Sequence changes in a nanobody designed against ferrous iron transport protein A

The target was ferrous iron transport protein A from Propionibacteriaceae.

Target sequence: MDTPLLLTGVHPDHTTARRLASLGLRRGSRIELVQRLAGGGRIVSVAGGRVAVDAAVLRELSAEVAA

Starting nanobody, numbered sequentially: QVQLQESGGGLVQAGGSLRLSCAVSGITVSDLDVYWYRQAPGKQRELVAIITVEGLTFYADSAKGRFTISRDNTKNTVYLQMDNLKPEDTAVYYCNADDDESEYWGQGTQVTVSS

Co-folded model of the target and the binder:
């Protein structure tokens, strides 16, 4: 299911949040959950690229449905 | 064979509440990403809420704060609790789910909110 999300929060730890922002994952980014990974993570589509997000990071994301 | 069956729709006054159910058979509900969509006459279908395999929930802005999606693994069912209903919530509500291989749809349940 191609459902866009609008990120409203990325991670409570500032260092992790900065690293995710360098990959395009920041508050205000539009993302899509593309593919499940073994172990509970996801491939996320953002800004025309794809980023693997592990389960721990995925669990901390806040978002709302964007469309 | 996987089936999704919605129930719980009906006529309710503005400010009221309804709980929609999506009963799943043929597959374990915790293996699914489950979605609630709605479609009002003359409008495009819109996504309202998601519960992922991991148990994460996401909502459309129009539903945030009023609707709650949840999953009961013992009943193999996903719910949409809808509170403080407004006439603009009037629509057919569909549950939709996908697993690693396939996508599944329910037949829909009508929700009508009168002013």
């Amino acid at each position: 299911m191609d459902t866009p999300l609008l990120l409203t929060g990325v991670h409570p730890d500032h260092t992790t949040a900065r690293r995710l922002a360098s990959l395009g994952l920041r508050r205000g980014s539009r993302i899509e959950l593309v593919q499940r990974l073994a172990g509970g993570g996801r491939i996320v589509s953002v800004a025309g690229g794809r980023v693997a997000v592990d389960a721990a990071v995925l669990r901390e994301l806040s978002a709302e449905v964007a469309a | 064979q996987v089936q999704l069956q919605e129930s719980g729709g009906g006529l309710v006054q503005a400010g009221g509440s309804l709980r929609l159910s999506c009963a799943v058979s043929g597959i374990t509900v915790s293996d699914l990403d489950v979605y609630w969509y709605r479609q009002a006459p003359g409008k495009q279908r819109e996504l309202v809420a998601i519960i992922t395999v991991e148990g994460l929930t996401f909502y459309a802005d129009s539903a945030k704060g009023r609707f709650t999606i949840s999953r009961d693994n013992t009943k193999n069912t996903v719910y949409l609790q809808m509170d403080n209903l407004k006439p603009e919530d009037t629509a057919v509500y569909y549950c939709n789910a996908d697993d690693d291989e396939s996508e599944y749809w329910g037949q829909g349940t009508q929700v009508t909110v009168s002013s």

All structures and binding effects described here were predicted by computation, not measured.

(1) D33S, in the binder's CDR1, was predicted to impair binding severely. D33 had formed salt bridges with target R36 and R42, and with serine the nanobody could not be placed reliably. A short, neutral side chain probably could not replace a carboxylate shared by two arginines. The starting design remained the incumbent.

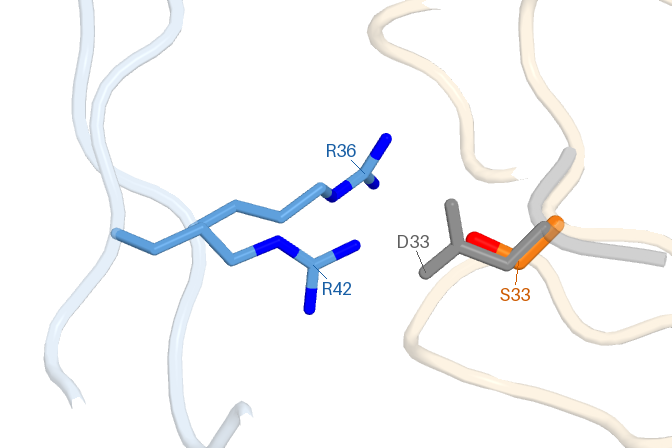
Binder change D33S with target R36 and R42, showing the old side chain in gray, the new in orange and target residues in blue. In every panel, a dashed line is a polar contact in that particular model; the text counts only contacts that most of the models share.

(2) F58V, in CDR2, ranked better and became the incumbent. Phenylalanine had rested against target L5 and A63, whereas valine also reached E64 and V65. Nearby, binder L56 shifted from target L58 and R59 to L61, and binder E54 gained contacts with target A55 and R59. The smaller side chain may have let CDR2 settle closer to the target strand.

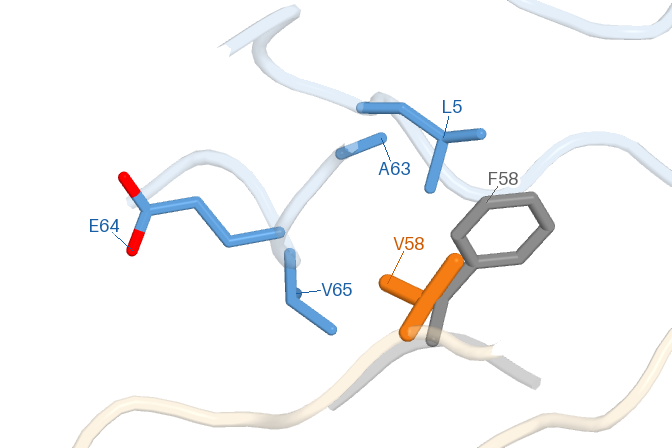
F58V with target L5, A63, E64 and V65.

(3) With I50Q, in CDR2, computed binding went down. Isoleucine had lain against target M1 and T3, while glutamine only grazed target L33. New contacts from binder Y35, Y37 and L47 apparently did not offset the lost nonpolar packing, and I50 was kept.

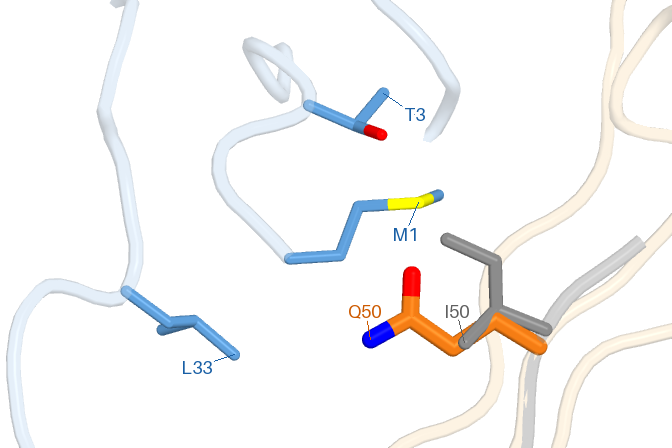
I50Q with target M1, T3 and L33.

(4) V58W ranked far worse than the incumbent. Valine had fitted against target L5, A63, E64 and V65, but tryptophan gave no dependable model of the complex. Together with variant 2, this suggested limited room at binder position 58.

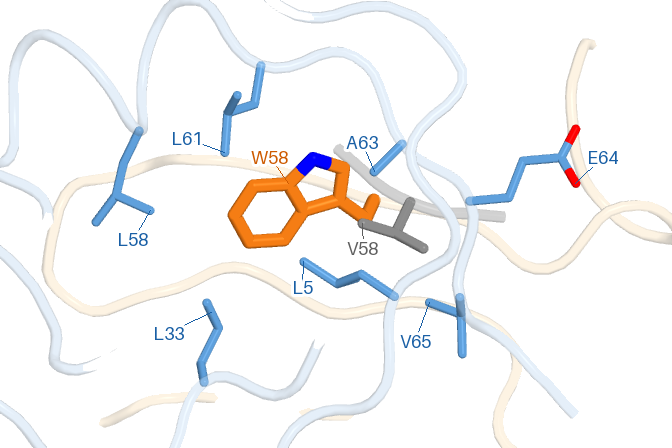
V58W with target L5, L33, L58, L61 and A63 to V65.

(5) L32F, in CDR1, left predicted binding essentially unchanged and was not retained. Both side chains made only marginal contact with target R36, which may explain the tolerance, although binder D98 lost its salt bridge to that arginine.

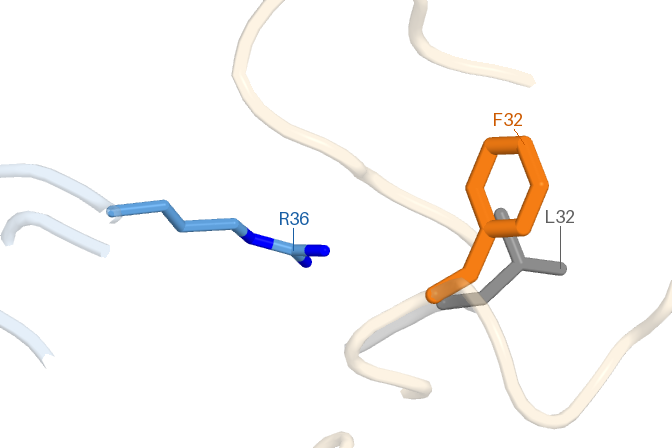
L32F with target R36.

(6) D31Y/V53L/L56M/D100G was predicted to improve binding and became the incumbent. In CDR2, L53 packed against target R36, which valine had only brushed, and M56 kept the contact with target L61. In CDR1, Y31 preserved a backbone hydrogen bond to target R36. In CDR3, G100 gave up packing and a salt bridge with that arginine, while D99 gained a backbone hydrogen bond to it. Binder T57 and Y59 also formed new main-chain hydrogen bonds with target A63. Better packing and strand pairing may have outweighed the lost charge, but no single change could be credited.

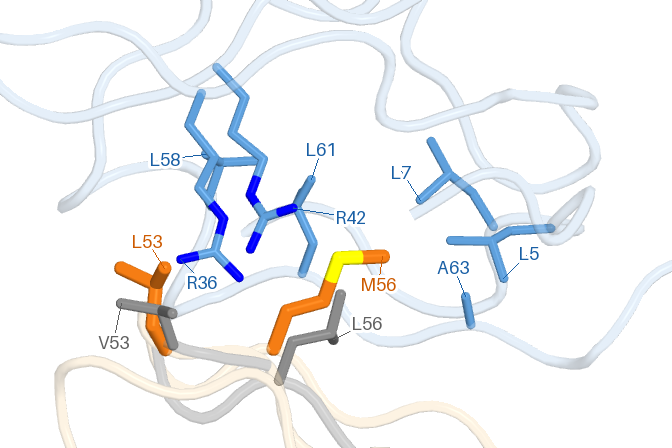
L56M and V53L with surrounding target residues, including R36, R42, L58 and L61.

(7) Predicted binding was much weaker for Y35K/E54Q/T57F/V58W. No reliable complex emerged. In the incumbent, binder Y35 had touched target M1, binder E54 had paired with target R42, and binder T57 and V58 had lain along the target strand at A63. V58W had been damaging alone and may have been again, though the four effects were not separated.

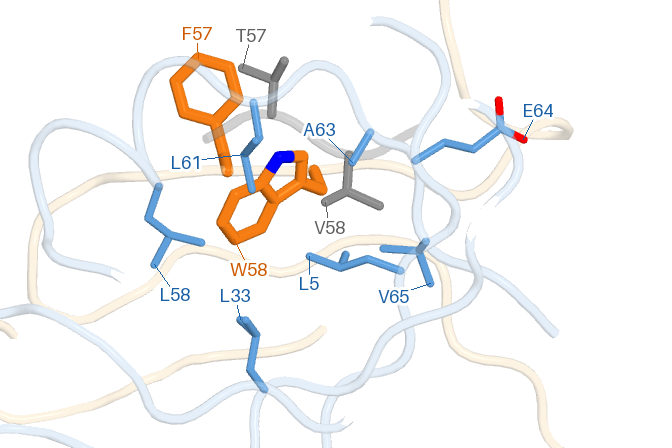
V58W and T57F with target residues including L5, L61, A63 and V65.

(8) E54D/V58F/G100D/E103D also ranked far worse. Its binding mode was uncertain. The changes shortened the acid paired with target R42, restored bulk beside target L5 and returned a charge near target R36; binder E103 had made no consistent contact. Since F58 and D100 had both been accommodated in the starting design, the contacts did not identify a cause.

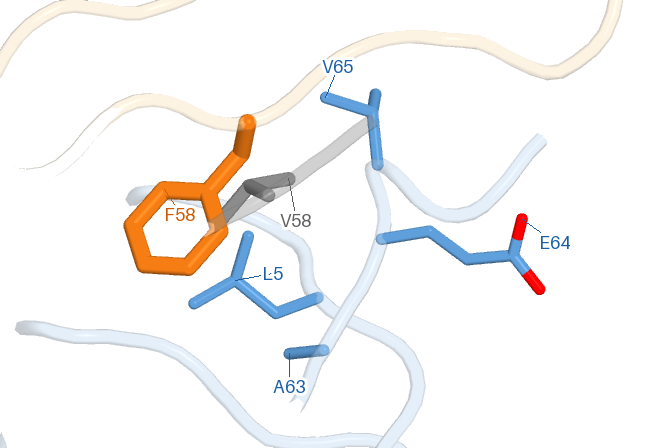
V58F with target L5, A63, E64 and V65.

(9) For D33W/Y35V/T57I/D98L, computed binding fell sharply. Binder D33 and D98 had both formed salt bridges with target R36, and D33 with target R42 as well. Replacing both acids with hydrophobic residues plausibly explained why no convincing arrangement was found, although the changes facing target M1 and A63 may have contributed.

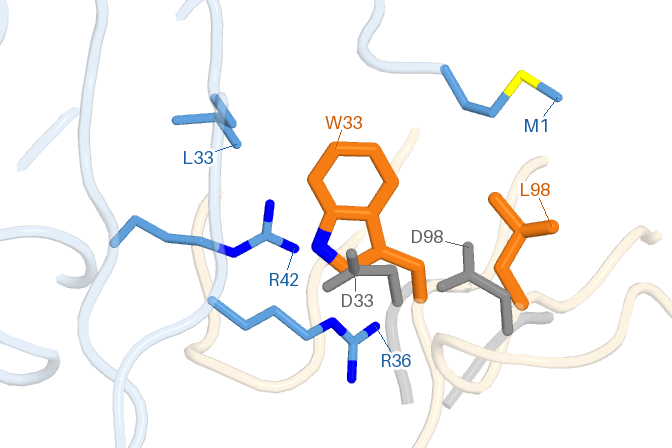
D33W and D98L with target M1, L33, R36 and R42.

(10) G100Y was predicted to impair binding. Glycine had scarcely reached target R36, whereas tyrosine packed against it and hydrogen-bonded to target R42. However, binder D33 lost its salt bridge to R36, binder Y31 its backbone bond to R36, and binder L47 its contact with target V65. The ring seemed to disturb more valuable interactions than it added.

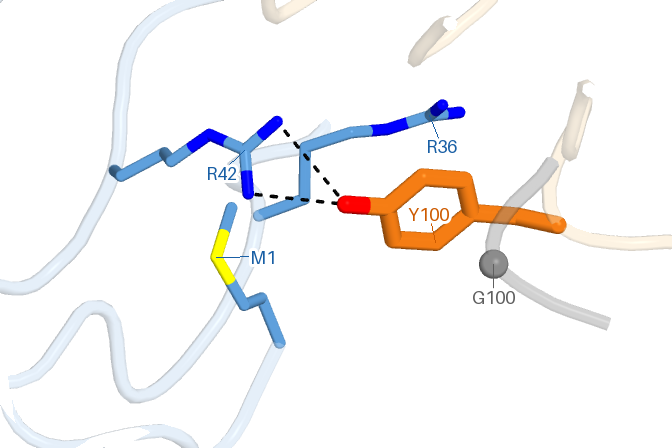
G100Y with target M1, R36 and R42.

(11) D99Y, in CDR3, ranked worse. The backbone hydrogen bond to target R36 gave way to a glancing contact, and binder D98 lost its salt bridge to the same residue. That bridge had been lost without penalty in variant 5, so the backbone bond or the loop's negative charge may have mattered more.

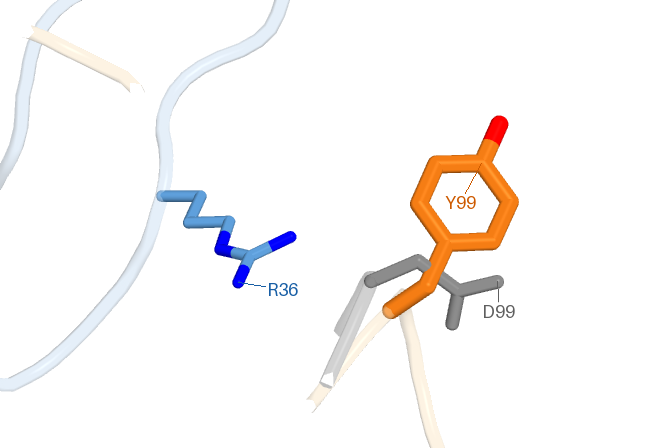
D99Y with target R36.

(12) D33G made predicted binding far weaker. Without the carboxylate that had bridged target R36 and R42, the nanobody again had no well-defined placement. The agreement with D33S supported a need for an acid here.

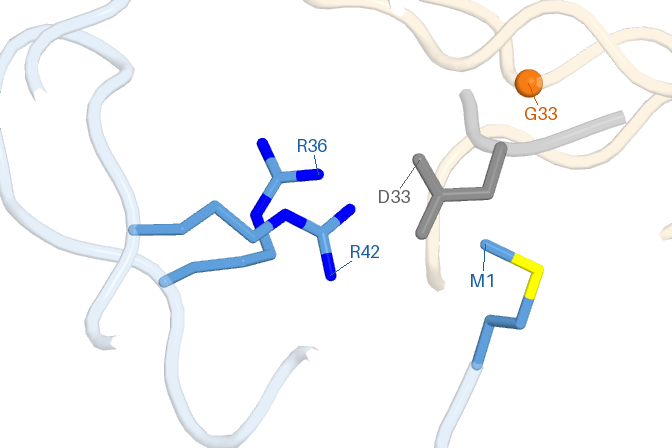
D33G with target M1, R36 and R42.

(13) Computed binding dropped steeply with E54Y, in CDR2. Glutamate had formed a salt bridge with target R42 while packing against R42, A55 and L58. Tyrosine yielded no trustworthy complex, perhaps because it lacked the charge, was too bulky, or both.

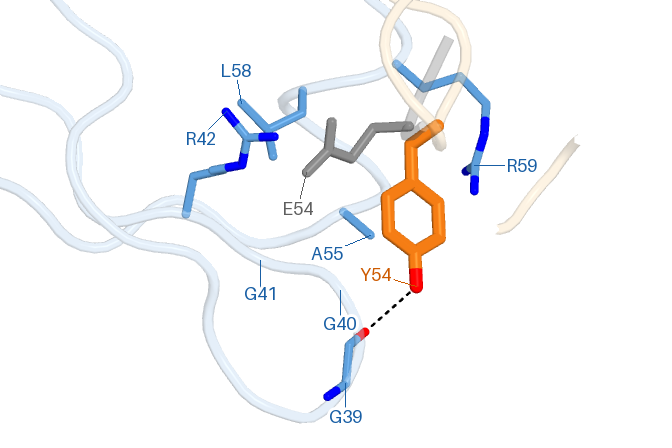
E54Y with target G39 to R42, A55, L58 and R59.

(14) Y59R, in CDR2, ranked better and replaced variant 6 as the incumbent. Arginine kept the same main-chain hydrogen bonds with target A63 and V65. An unfavorable approach between binder D61 and target E64 disappeared, as did packing of binder L47 on target V65 and binder K64 on target E64. Improved charge balance near E64 was a possible explanation, although R59 showed no salt bridge to it.

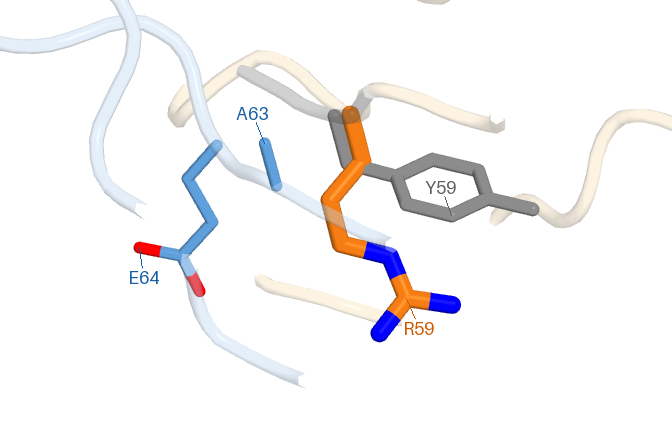
Binder change Y59R with target A63 and E64.

(15) I50V/E54D/T57N/D98L was predicted to impair binding greatly. Much of the interface survived: binder V50 still touched target M1, and binder N57 still paired with target A63. Binder D54 kept the salt bridge to target R42 and added a hydrogen bond to the backbone of target G41, but no longer packed on R42. Binder L98 lost the salt bridge to target R36, and binder Y35 left target M1. These modest losses did not clearly explain so large a drop.

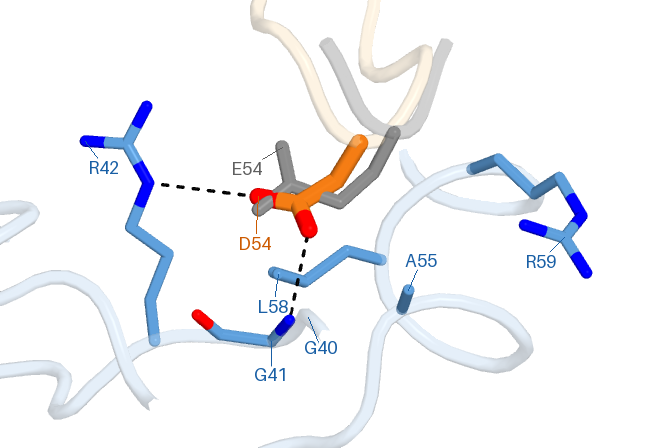
E54D with target G40 to R42, A55, L58 and R59.

(16) L32I/E54D/M56E/R59Y ranked far below the incumbent. The variant could not be positioned with confidence. M56E put a charge where methionine had packed on target L58 and L61, which was probably unfavorable. However, the variant also shortened binder E54 and undid the change from variant 14. Binder L32 had made no stable contact.

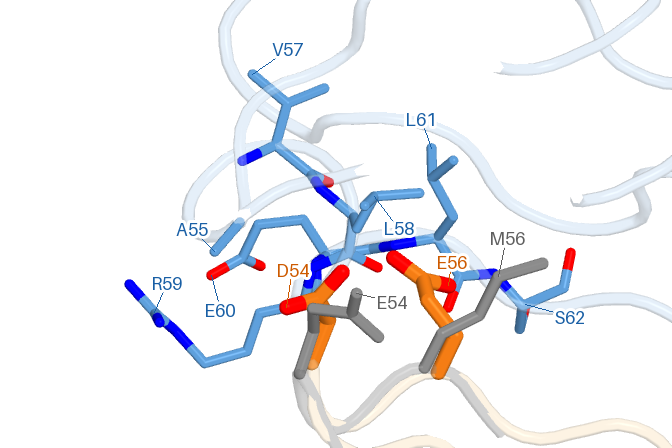
M56E and E54D, laid onto the earlier design's pose, with target A55 and V57 to S62.

(17) Predicted binding was much weaker with L53V/M56L/R59Y/G100D. Binder V53 only skimmed target R36 and R42, and binder L56 touched target L61 but not L58. The main-chain bonds from binder positions 57 and 59 to target A63 were lost. Binder D100 regained its salt bridge to target R36, while binder D99 lost its backbone bond there. This variant differed from variant 2 only by D31Y, so that change alone did not reproduce the later gains.

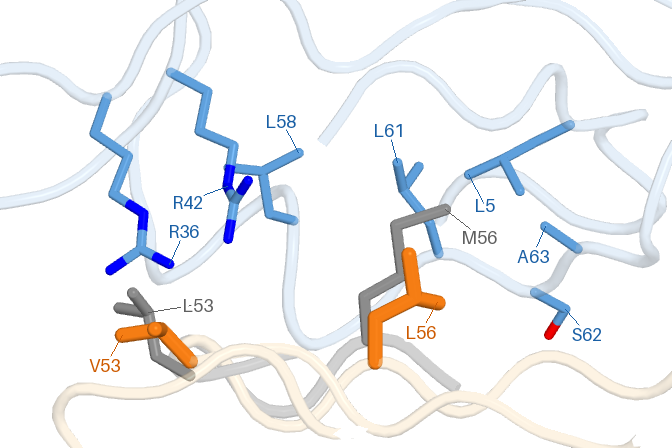
M56L and L53V with target residues including R36, R42, L58, L61 and A63.

The best design was variant 14, carrying D31Y/V53L/L56M/F58V/Y59R/D100G. It ranked far better than the starting nanobody, and its interface was predicted with confidence.

Final sequence: QVQLQESGGGLVQAGGSLRLSCAVSGITVSYLDVYWYRQAPGKQRELVAIITLEGMTVRADSAKGRFTISRDNTKNTVYLQMDNLKPEDTAVYYCNADDGESEYWGQGTQVTVSS

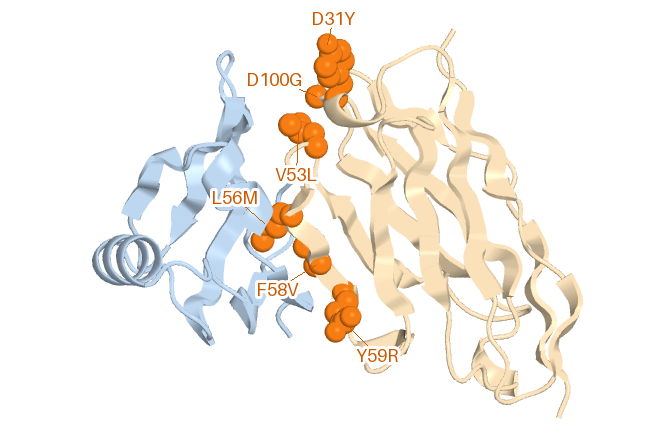
The final complex, with the target in pale blue, the binder in pale orange and side chains that differ from the start as orange spheres.

The predictions favored a binder that met target R36 and R42 with acidic side chains, most clearly D33 and E54, supported by D98 and the backbone of D99. They also favored main-chain pairing of binder positions 57 and 59 with the target strand at A63 and V65, with a compact valine at 58 and arginine rather than tyrosine at 59. Nonpolar packing completed the modelled interface: binder Y35 and I50 on target M1, binder L53 on target R36, and binder M56 on target L58 and L61, although L53 and M56 were never tested singly. The predictions disfavored removing the acid at binder position 33, glutamine at 50, aromatic bulk at 58, and tyrosine at 54, 99 or 100.